The target was pectate lyase from rosids.

Target sequence: MATSTTPLLLSCFMVHLASTFVFAHSTGNNYYNNTPQPLSKYIPKKPLLNVIDSCWRARPNWSSNRQALADCAIGFGKEATGGKYGAIYHVFDPSDDPANPKPGTLRYGAIQNDPLWIIFDKDMVITLKNELIMSSNKTIDGRGAKVEIADGPCVTISNVSHVIIHGISIHDCEPAKPGLNTPDHVGHRLGSDGDAISIIDSTNVWIDHCFLARSTDGLIDVIRASTAITISNNYFTQHDKVMLLGHSDQFTKDKIMKVTIAFNQFASGLTERMPRLPRGK

Starting binder sequence: MKLEEAKELAIKYLKQAIESGQNNIFIIFTEDIYLKIDLLDDKEEKLAKIYYYTKDEEKEEIVKL

Structure prediction before any mutation:
């Protein structure tokens, strides 16, 4: 657990830049994080923060109190704790072995039984070799590093609870093949459809401040009685099937799907499903 | 959640989105209610369009923010 100081500084800087790019694109007026010296007659205003960002981003010490982010969610997913009550787990190795994950990789942390707050020691591009099947009580916290999941299968949240994904990019997602894939998710032998994030039969999930583009099927799917979900502050671009909420759940239970979608940017290059809803509600 | 509570919440969060430079669609979805709110592009008035449906009705409304 050495080297906490180095990630701290990088975490603060990288998270700022990634989030600033999303907000700067939305506002359209300020394209630098390096503002020219103000003229004496004009001083730029700071942008206001929404209720989520006010909770964590306005605090200068967020990098030394990372798990407090879990308290900042709103809406139906506000109770998602992720890895709030667990240890901090450091990713320093961008490689992936779905059958035998190694310590220091994203998959190794994501599949543990214990709660974990997953952070990244450096910028990295993780090309998964099979879908990343998240276990319960996990946070993927990309703040402070430029973290991408790309050019392979992407993230699946299935039959679990209390998952937070924050501040990463997920793009160019490919379908997954059937096969051995920890943590032993039964029924995944047919693989994924190439969604960026699939939320299936899961509760208390919060997806926040992610860049999502160019998957094979959906960017975010919420299906099969998933509930208590918040999807906020994400940037969706360059894709046709953006988001699906509910696909048909009448045969299993009378569960109530509850999803809050707030503060997202639906940018250029999108064509449909912003979102698509179940029929006959 | 009742429909009027959903409308009030959607308006509240859209106002916050506008103040932070976002013009996002805010959506509340439950088994009983789908509600979507969009900022209308008008420099002089801040108007929003609320589209919603429930089991019994489907409507669009224009509201002042």
């Amino acid at each position: 657990m050495a080297t906490s100081t180095t990630p701290l500084l990088l975490s603060c800087f990288m998270v700022h830049l990634a989030s600033t790019f999303v907000f700067a694109h939305s506002t359209g007026n300020n394209y630098y994080n390096n503002t020219p010296q103000p003229l004496s007659k004009y001083i730029p205003k700071k942008p206001l923060l929404n209720v989520i960002d006010s909770c964590w981003r306005a605090r200068p010490n967020w990098s030394s109190n990372r798990q407090a982010l879990a308290d900042c969610a709103i809406g139906f997913g506000k109770e998602a704790t992720g890895g709030k009550y667990g240890a901090i787990y450091h990713v320093f190795d961008p490689s992936d072995d779905p059958a035998n994950p190694k310590p220091g990789t994203l998959r190794y942390g994501a599949i543990q039984n214990d709660p974990l707050w997953i952070i990244f020691d450096k910028d990295m591009v993780i090309t998964l070799k099979n879908e990343l099947i998240m276990s319960s009580n996990k946070t993927i916290d990309g703040r402070g590093a430029k973290v991408e999941i790309a050019d392979g299968p992407c993230v699946t949240i299935s039959n679990v609870s209390h998952v937070i994904i924050h501040g990463i990019s997920i793009h160019d997602c490919e379908p997954a093949k059937p096969g051995l894939n920890t943590p032993d998710h039964v029924g995944h032998r047919l693989g994924s459809d190439g969604d960026a994030i699939s939320i299936i039969d899961s509760t208390n999930v919060w997806i926040d401040h992610c860049f999502l583009a160019r998957s094979t099927d959906g960017l975010i799917d919420v299906i099969r009685a998933s509930t208590a979900i918040t999807i906020s502050n994400n940037y969706f671009t360059q894709h046709d099937k953006v988001m699906l909420l509910g696909h048909s759940d009448q045969f299993t239970k009378d569960k109530i799907m509850k999803v809050t979608i707030a503060f997202n940017q639906f940018a250029s290059g999108l064509t449909e499903r912003m979102p698509r809803l179940p029929r006959g509600k | 959640m009742k429909l009027e509570e959903a409308k009030e919440l959607a308006i509240k969060y859209l106002k916050q989105a506008i103040e932070s430079g976002q013009n996002n669609i805010f959506i509340i979805f439950t088994e009983d209610i789908y509600l979507k709110i969009d900022l209308l592009d008008d420099k002089e008035e801040k108007l929003a369009k609320i589209y919603y449906y429930t089991k019994d009705e489907e409507k669009e409304e224009i509201v002042k923010l």

Every structure and every effect on binding described here was computed by a predictive model, not measured.

## Candidate 1: S20->F

The S20->F variant was set against the starting design, our first reference, and its predicted binding was inferior. Serine, in the binder's first helix, had only grazed the target, whereas phenylalanine lay against target L49, N50, V51 and S54. But the binder moved, and its N24 lost hydrogen bonds to the backbone of target F263 and N264. Accommodating the ring may have cost more than it gained.

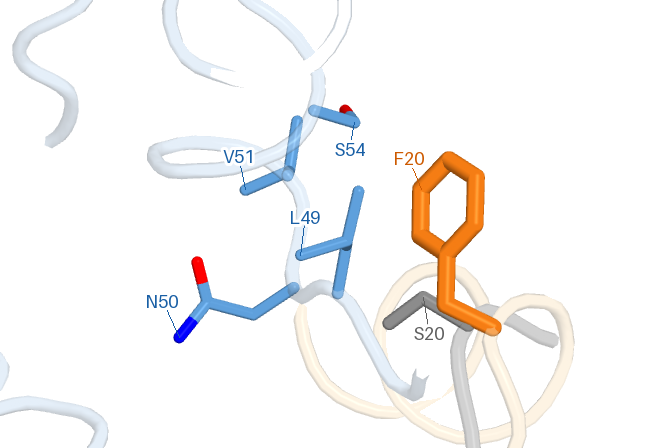
S20->F near target L49, N50, V51 and S54, with the old binder overlaid on the new pose; the old side chain is gray, the new one orange and target residues blue. Each close-up shows one of several predicted models, with close polar atoms joined by dashes; a bond that most other predictions lack is treated as absent in the text.

## Candidate 2: A17->K

On a quick pass, A17->K seemed to hurt predicted binding badly. The helical alanine had rested against target F263, and with lysine the model could not place the binder reliably. A long, charged side chain probably did not fit so close to that ring.

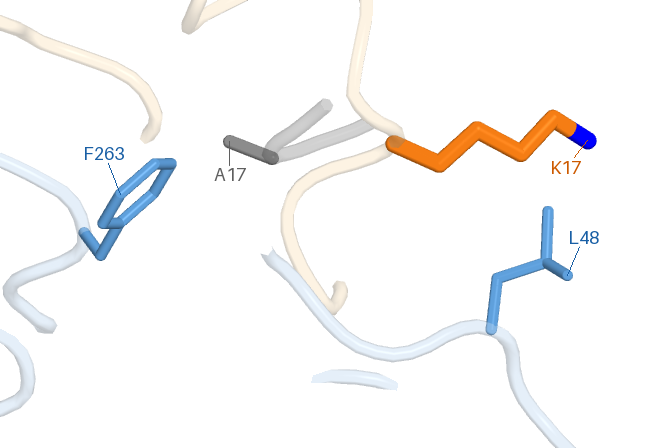
A17->K overlaid on the earlier pose, beside target L48 and F263.

## Candidate 3: Q22->L and F26->N

For Q22->L with F26->N, the computed verdict was unfavorable. The binder's loop residue Q22 had hydrogen-bonded to target N50 and the F263 backbone, which a leucine side chain cannot do. In the binder's first strand, F26 had covered target T260, I261 and A262, while asparagine made only glancing contact. The binder shifted, and either loss could have been responsible.

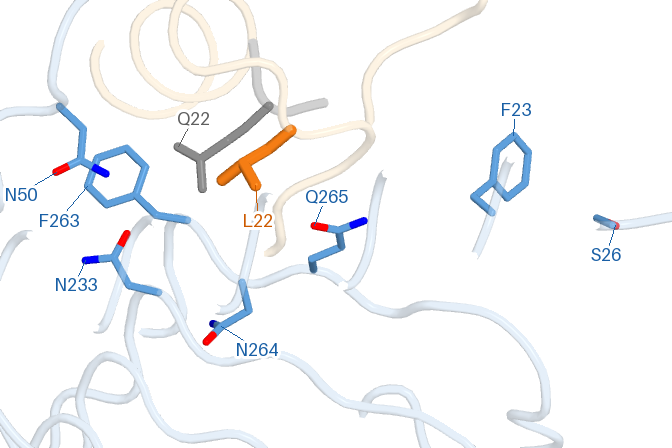
Q22->L with target N50, N233, F263 and Q265.

## Candidate 4: I28->L

The model suggested that I28->L left affinity about where it was. Both side chains met target F76 from the binder's first strand, so either hydrophobic shape seemed to serve. Binder Q22 gained a hydrogen bond to target N233, without evident benefit. We kept isoleucine.

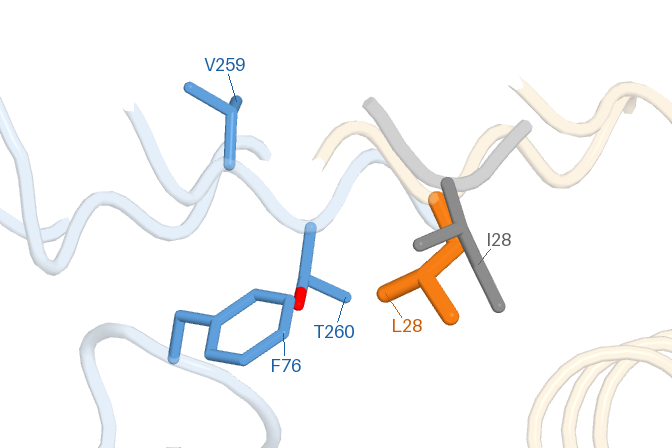
I28->L with target F76, V259 and T260.

## Candidate 5: E19->L

When E19->L was introduced, predicted binding improved. Glutamate, in the first helix, had leaned against target L48. Leucine kept that contact and, as the binder repositioned, added a hydrogen bond between the two residues' backbones. A nonpolar side chain was plausibly a better neighbor for L48 than a charged one. This became the reference.

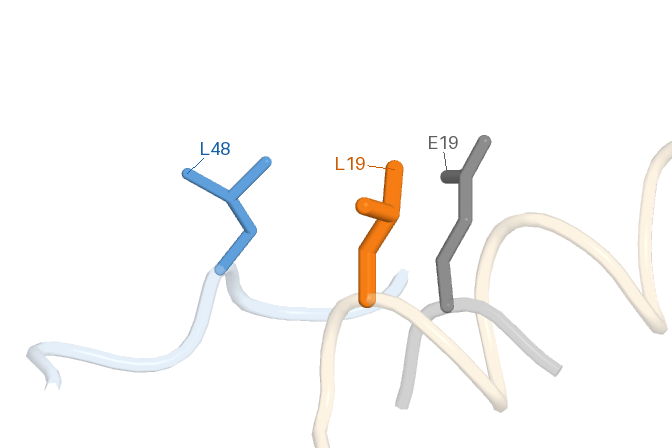
E19->L beside target L48.

## Candidate 6: S20->L and Y51->S

The variant with S20->L and Y51->S was compared with the new reference, and its modelled binding was inferior. Binder S20 had by now been hydrogen-bonding to the backbone of target L48 and N50. Leucine traded those bonds for packing against target L48 through N50, and the binder moved. That trade may have been costly, although Y51->S, in the third strand and without lasting target contact, could also have contributed.

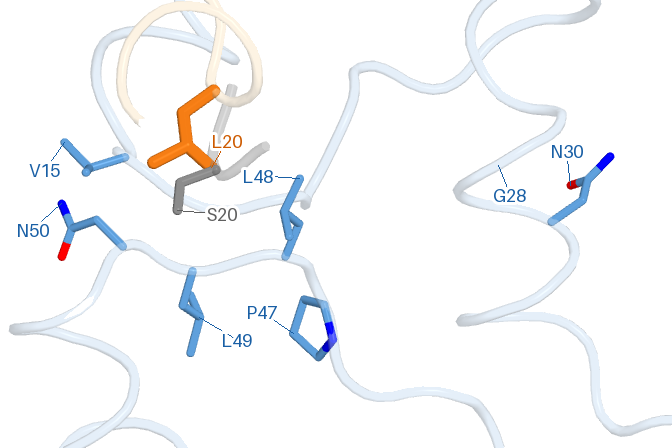
S20->L with target P47, L48, L49 and N50.

## Candidate 7: F26->N

Taken alone, F26->N seemed to hurt binding in the prediction. Phenylalanine had rested on target A262. Asparagine instead hydrogen-bonded to the backbone of target F263, while binder N24 lost its own bond to that backbone and the binder slid. The result suggested that an exchange of polar partners could not make up for the ring.

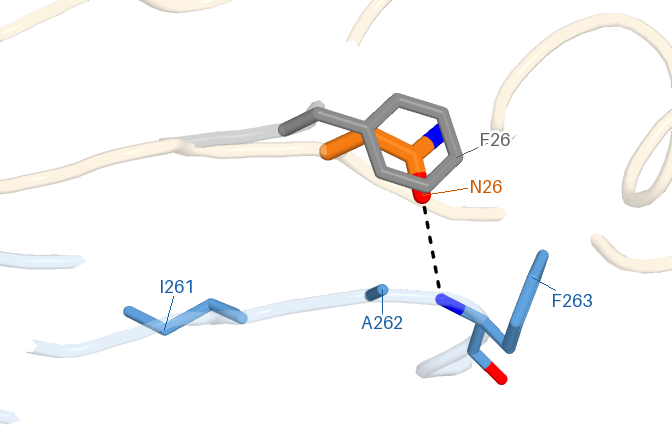
F26->N with target I261, A262 and F263.

## Candidate 8: E57->Y and E58->M

Looking at E57->Y with E58->M, the predicted verdict was strongly unfavorable. Neither position, at the approach to the binder's fourth strand, held a lasting target contact before or after. Yet the binder rearranged: its I25 and F26 found new contacts, while its N24 lost hydrogen bonds to target F263 and N264. The contacts did not reveal why removing these two charges had such an effect.

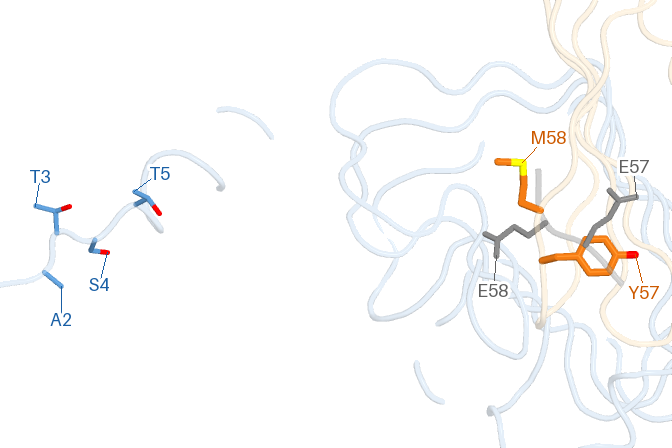
E57->Y and E58->M with target A2, T3, S4 and T5.

## Candidate 9: F29->I and I37->A

The model suggested that F29->I with I37->A left affinity higher than before. Binder F29 had touched target M257, V259 and P278. With the binder resettled, isoleucine reached target L245 instead and preserved the backbone hydrogen bond to target V259. A compact, strand-favoring side chain may have suited this hydrophobic patch. Position 37, in the second strand, stayed off the interface, but its share of the gain was unknown. Both substitutions entered the reference.

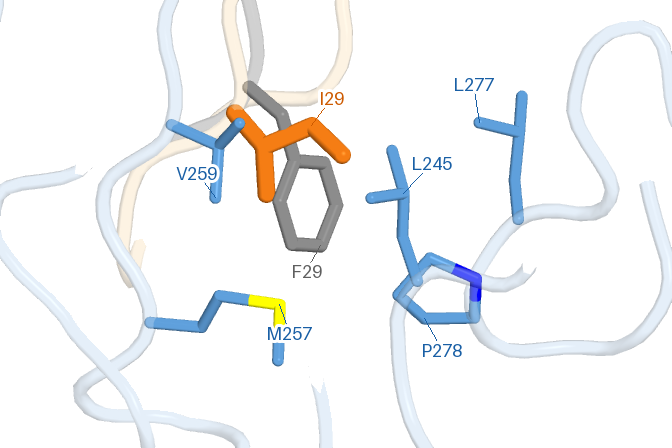
F29->I with target L245, M257, V259, L277 and P278.

## Candidate 10: I27->L

When I27->L was introduced, computed binding declined. Both residues made a backbone hydrogen bond with target I261 and nestled against target I261 and P275, so the contacts offered no explanation. Isoleucine branches close to the backbone and generally favors strands, which may have mattered at this pairing.

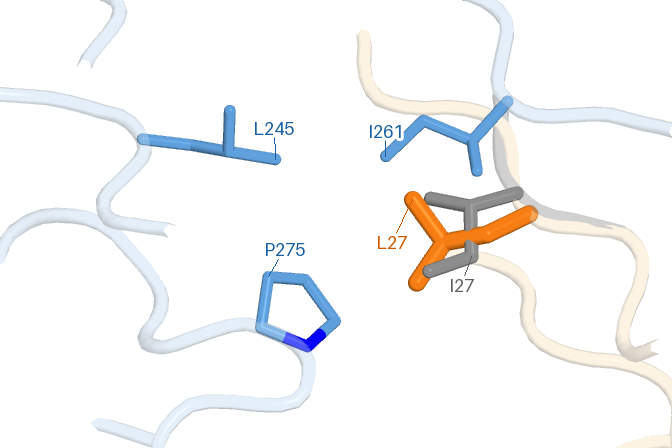
I27->L with target L245, I261 and P275.

## Candidate 11: Q16->G and I29->L

Set against the reference, the variant with Q16->G and I29->L was far inferior in predicted binding. Binder Q16 had hydrogen-bonded to the backbone of target V51 and lain against target V51 and F263. Glycine kept only a faint touch on F263, and binder L19 lost its backbone bond to target L48. Leucine at 29 retained isoleucine's contacts and added target M257. Glycine, which also destabilizes helices, was the likelier cause, though it was never tested alone.

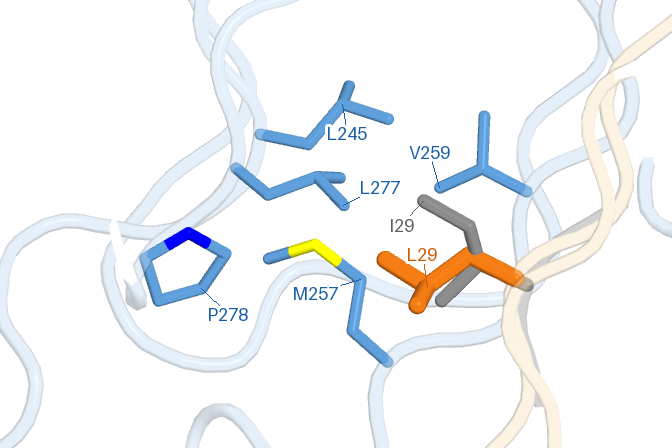
I29->L with target L245, M257, V259, L277 and P278.

## Candidate 12: S20->M and I29->M

At first pass, S20->M with I29->M looked neutral for predicted binding. Binder S20 only skimmed the target in this reference, and methionine settled against target N50. Binder M29 kept isoleucine's contacts and added target M257 and P278. However, binder L19 and Q22 lost hydrogen bonds to target L48 and N50, respectively. Gains and losses may have cancelled, and the reference stood.

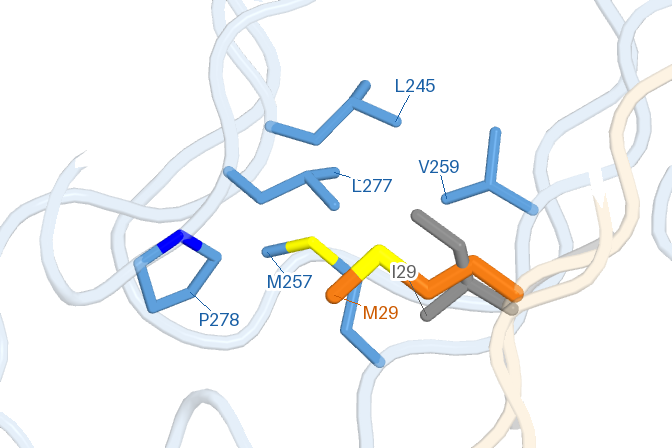
I29->M with target L245, M257, V259, L277 and P278.

## Candidate 13: D38->T

For D38->T, the modelled verdict was favorable. Neither residue, in the binder's second strand, engaged the target consistently. Elsewhere, binder I29 gained contact with target P278, while binder M1 and Y34 let go of target F76 and L277. Threonine suits strands better than aspartate, so the benefit may have come through the binder's own fold. This substitution was carried forward.

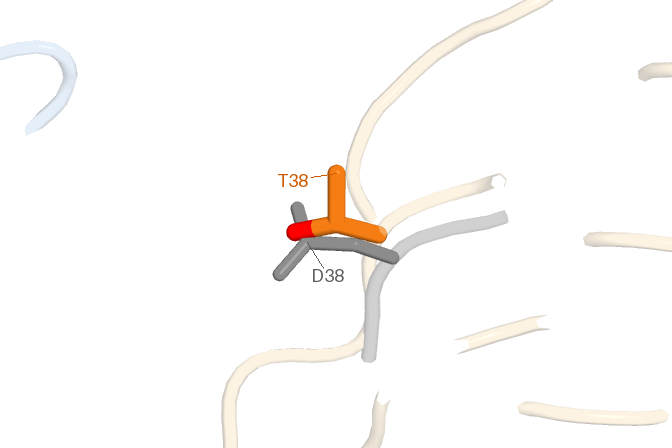
D38->T, with no target residue close enough to be drawn.

## Candidate 14: Q22->K and F26->L

The model suggested that Q22->K with F26->L left affinity lower than before. Lysine still touched target F263 but lost glutamine's hydrogen bonds to target N50, N233 and the F263 backbone. Leucine retained phenylalanine's contact with target A262, while binder I29 parted from target P278. The missing hydrogen bonds were a plausible cause, although the loss of the ring could also have mattered.

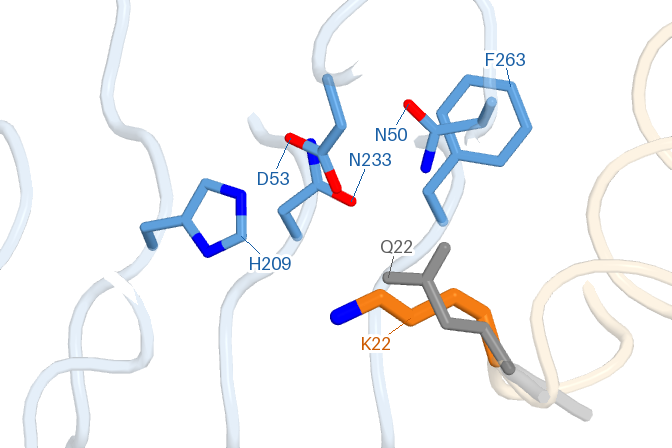
Q22->K with target N50, N233 and F263.

## Candidate 15: I28->N and E44->P

When I28->N and E44->P were introduced, predicted binding declined sharply. Asparagine stayed against target F76 and added a hydrogen bond to target T260, but binder I25 and I29 lost contact with target F266 and P278. Loop position 44 had no persistent target partner in either form. A polar group beside F76 may have been unfavorable, or proline may have strained the binder.

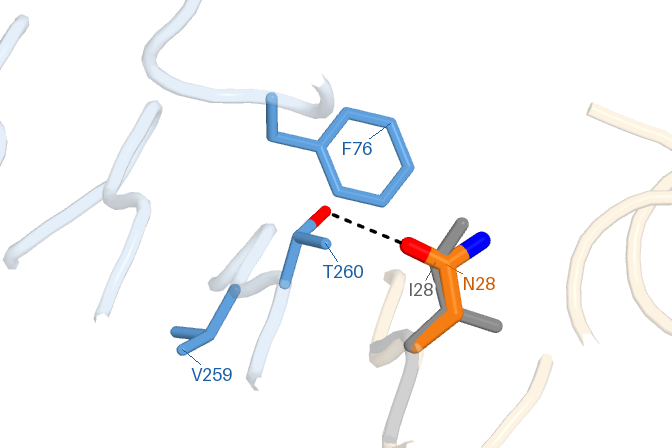
I28->N with target F76, V259 and T260.

## Candidate 16: E45->D

The E45->D variant was set against the reference, and its computed binding was essentially indistinguishable. The loop glutamate had no regular target partner. Aspartate, shorter but equally charged, came with a backbone hydrogen bond to target Y42 that brought no clear advantage. We kept glutamate.

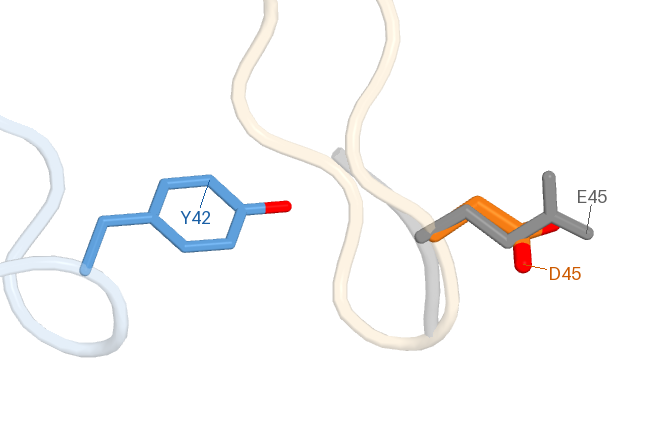
E45->D beside target Y42.

## The resulting design

The best design overall was candidate 13, carrying E19->L, F29->I, I37->A and D38->T. Its interface was modelled with confidence, and its predicted binding was far better than at the start.

Final binder sequence: MKLEEAKELAIKYLKQAILSGQNNIFIIITEDIYLKATLLDDKEEKLAKIYYYTKDEEKEEIVKL

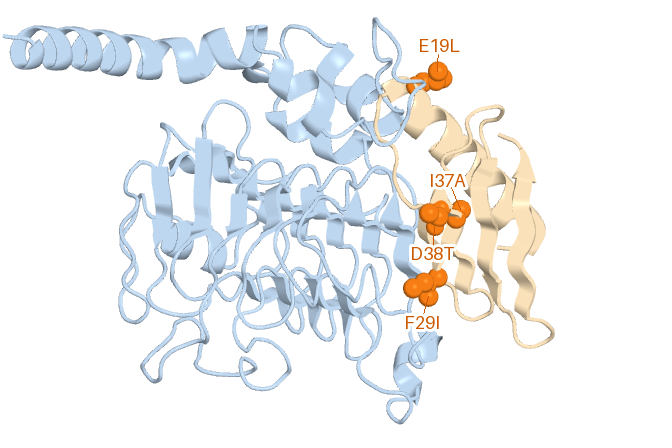
The whole final complex, with the target pale blue, the binder pale orange and side chains that differ from the start as orange spheres.

## What the predictions favored

The predictions favored a hydrophobic binder strand paired with the target's, with I27 and I29 bonded to the backbone of target I261 and V259. Within the binder's strand, position 26 did best with phenylalanine, position 27 preferred isoleucine to leucine, and position 28 accepted either against target F76. Isoleucine at 29, facing target L245 and P278, was favored together with A37, and threonine helped at 38, away from the interface.

In the binder's helix and following loop, the model favored small A17, nonpolar L19 beside target L48, and the hydrogen-bonding amides of Q16, Q22 and N24 around target N50, V51, F263 and N264. Binder Y13 also covered target I74 and F263, and binder E58 formed a salt bridge with target K281.

The predictions argued against lysine at binder position 17, asparagine at 26 and phenylalanine at 20, where no larger residue showed an advantage over serine. Paired substitutions added less certain warnings against glycine at 16, replacing Q22, asparagine at 28 with proline at 44, and removing both charges at 57 and 58. New contacts were often no help when existing hydrogen bonds or hydrophobic packing were lost alongside them.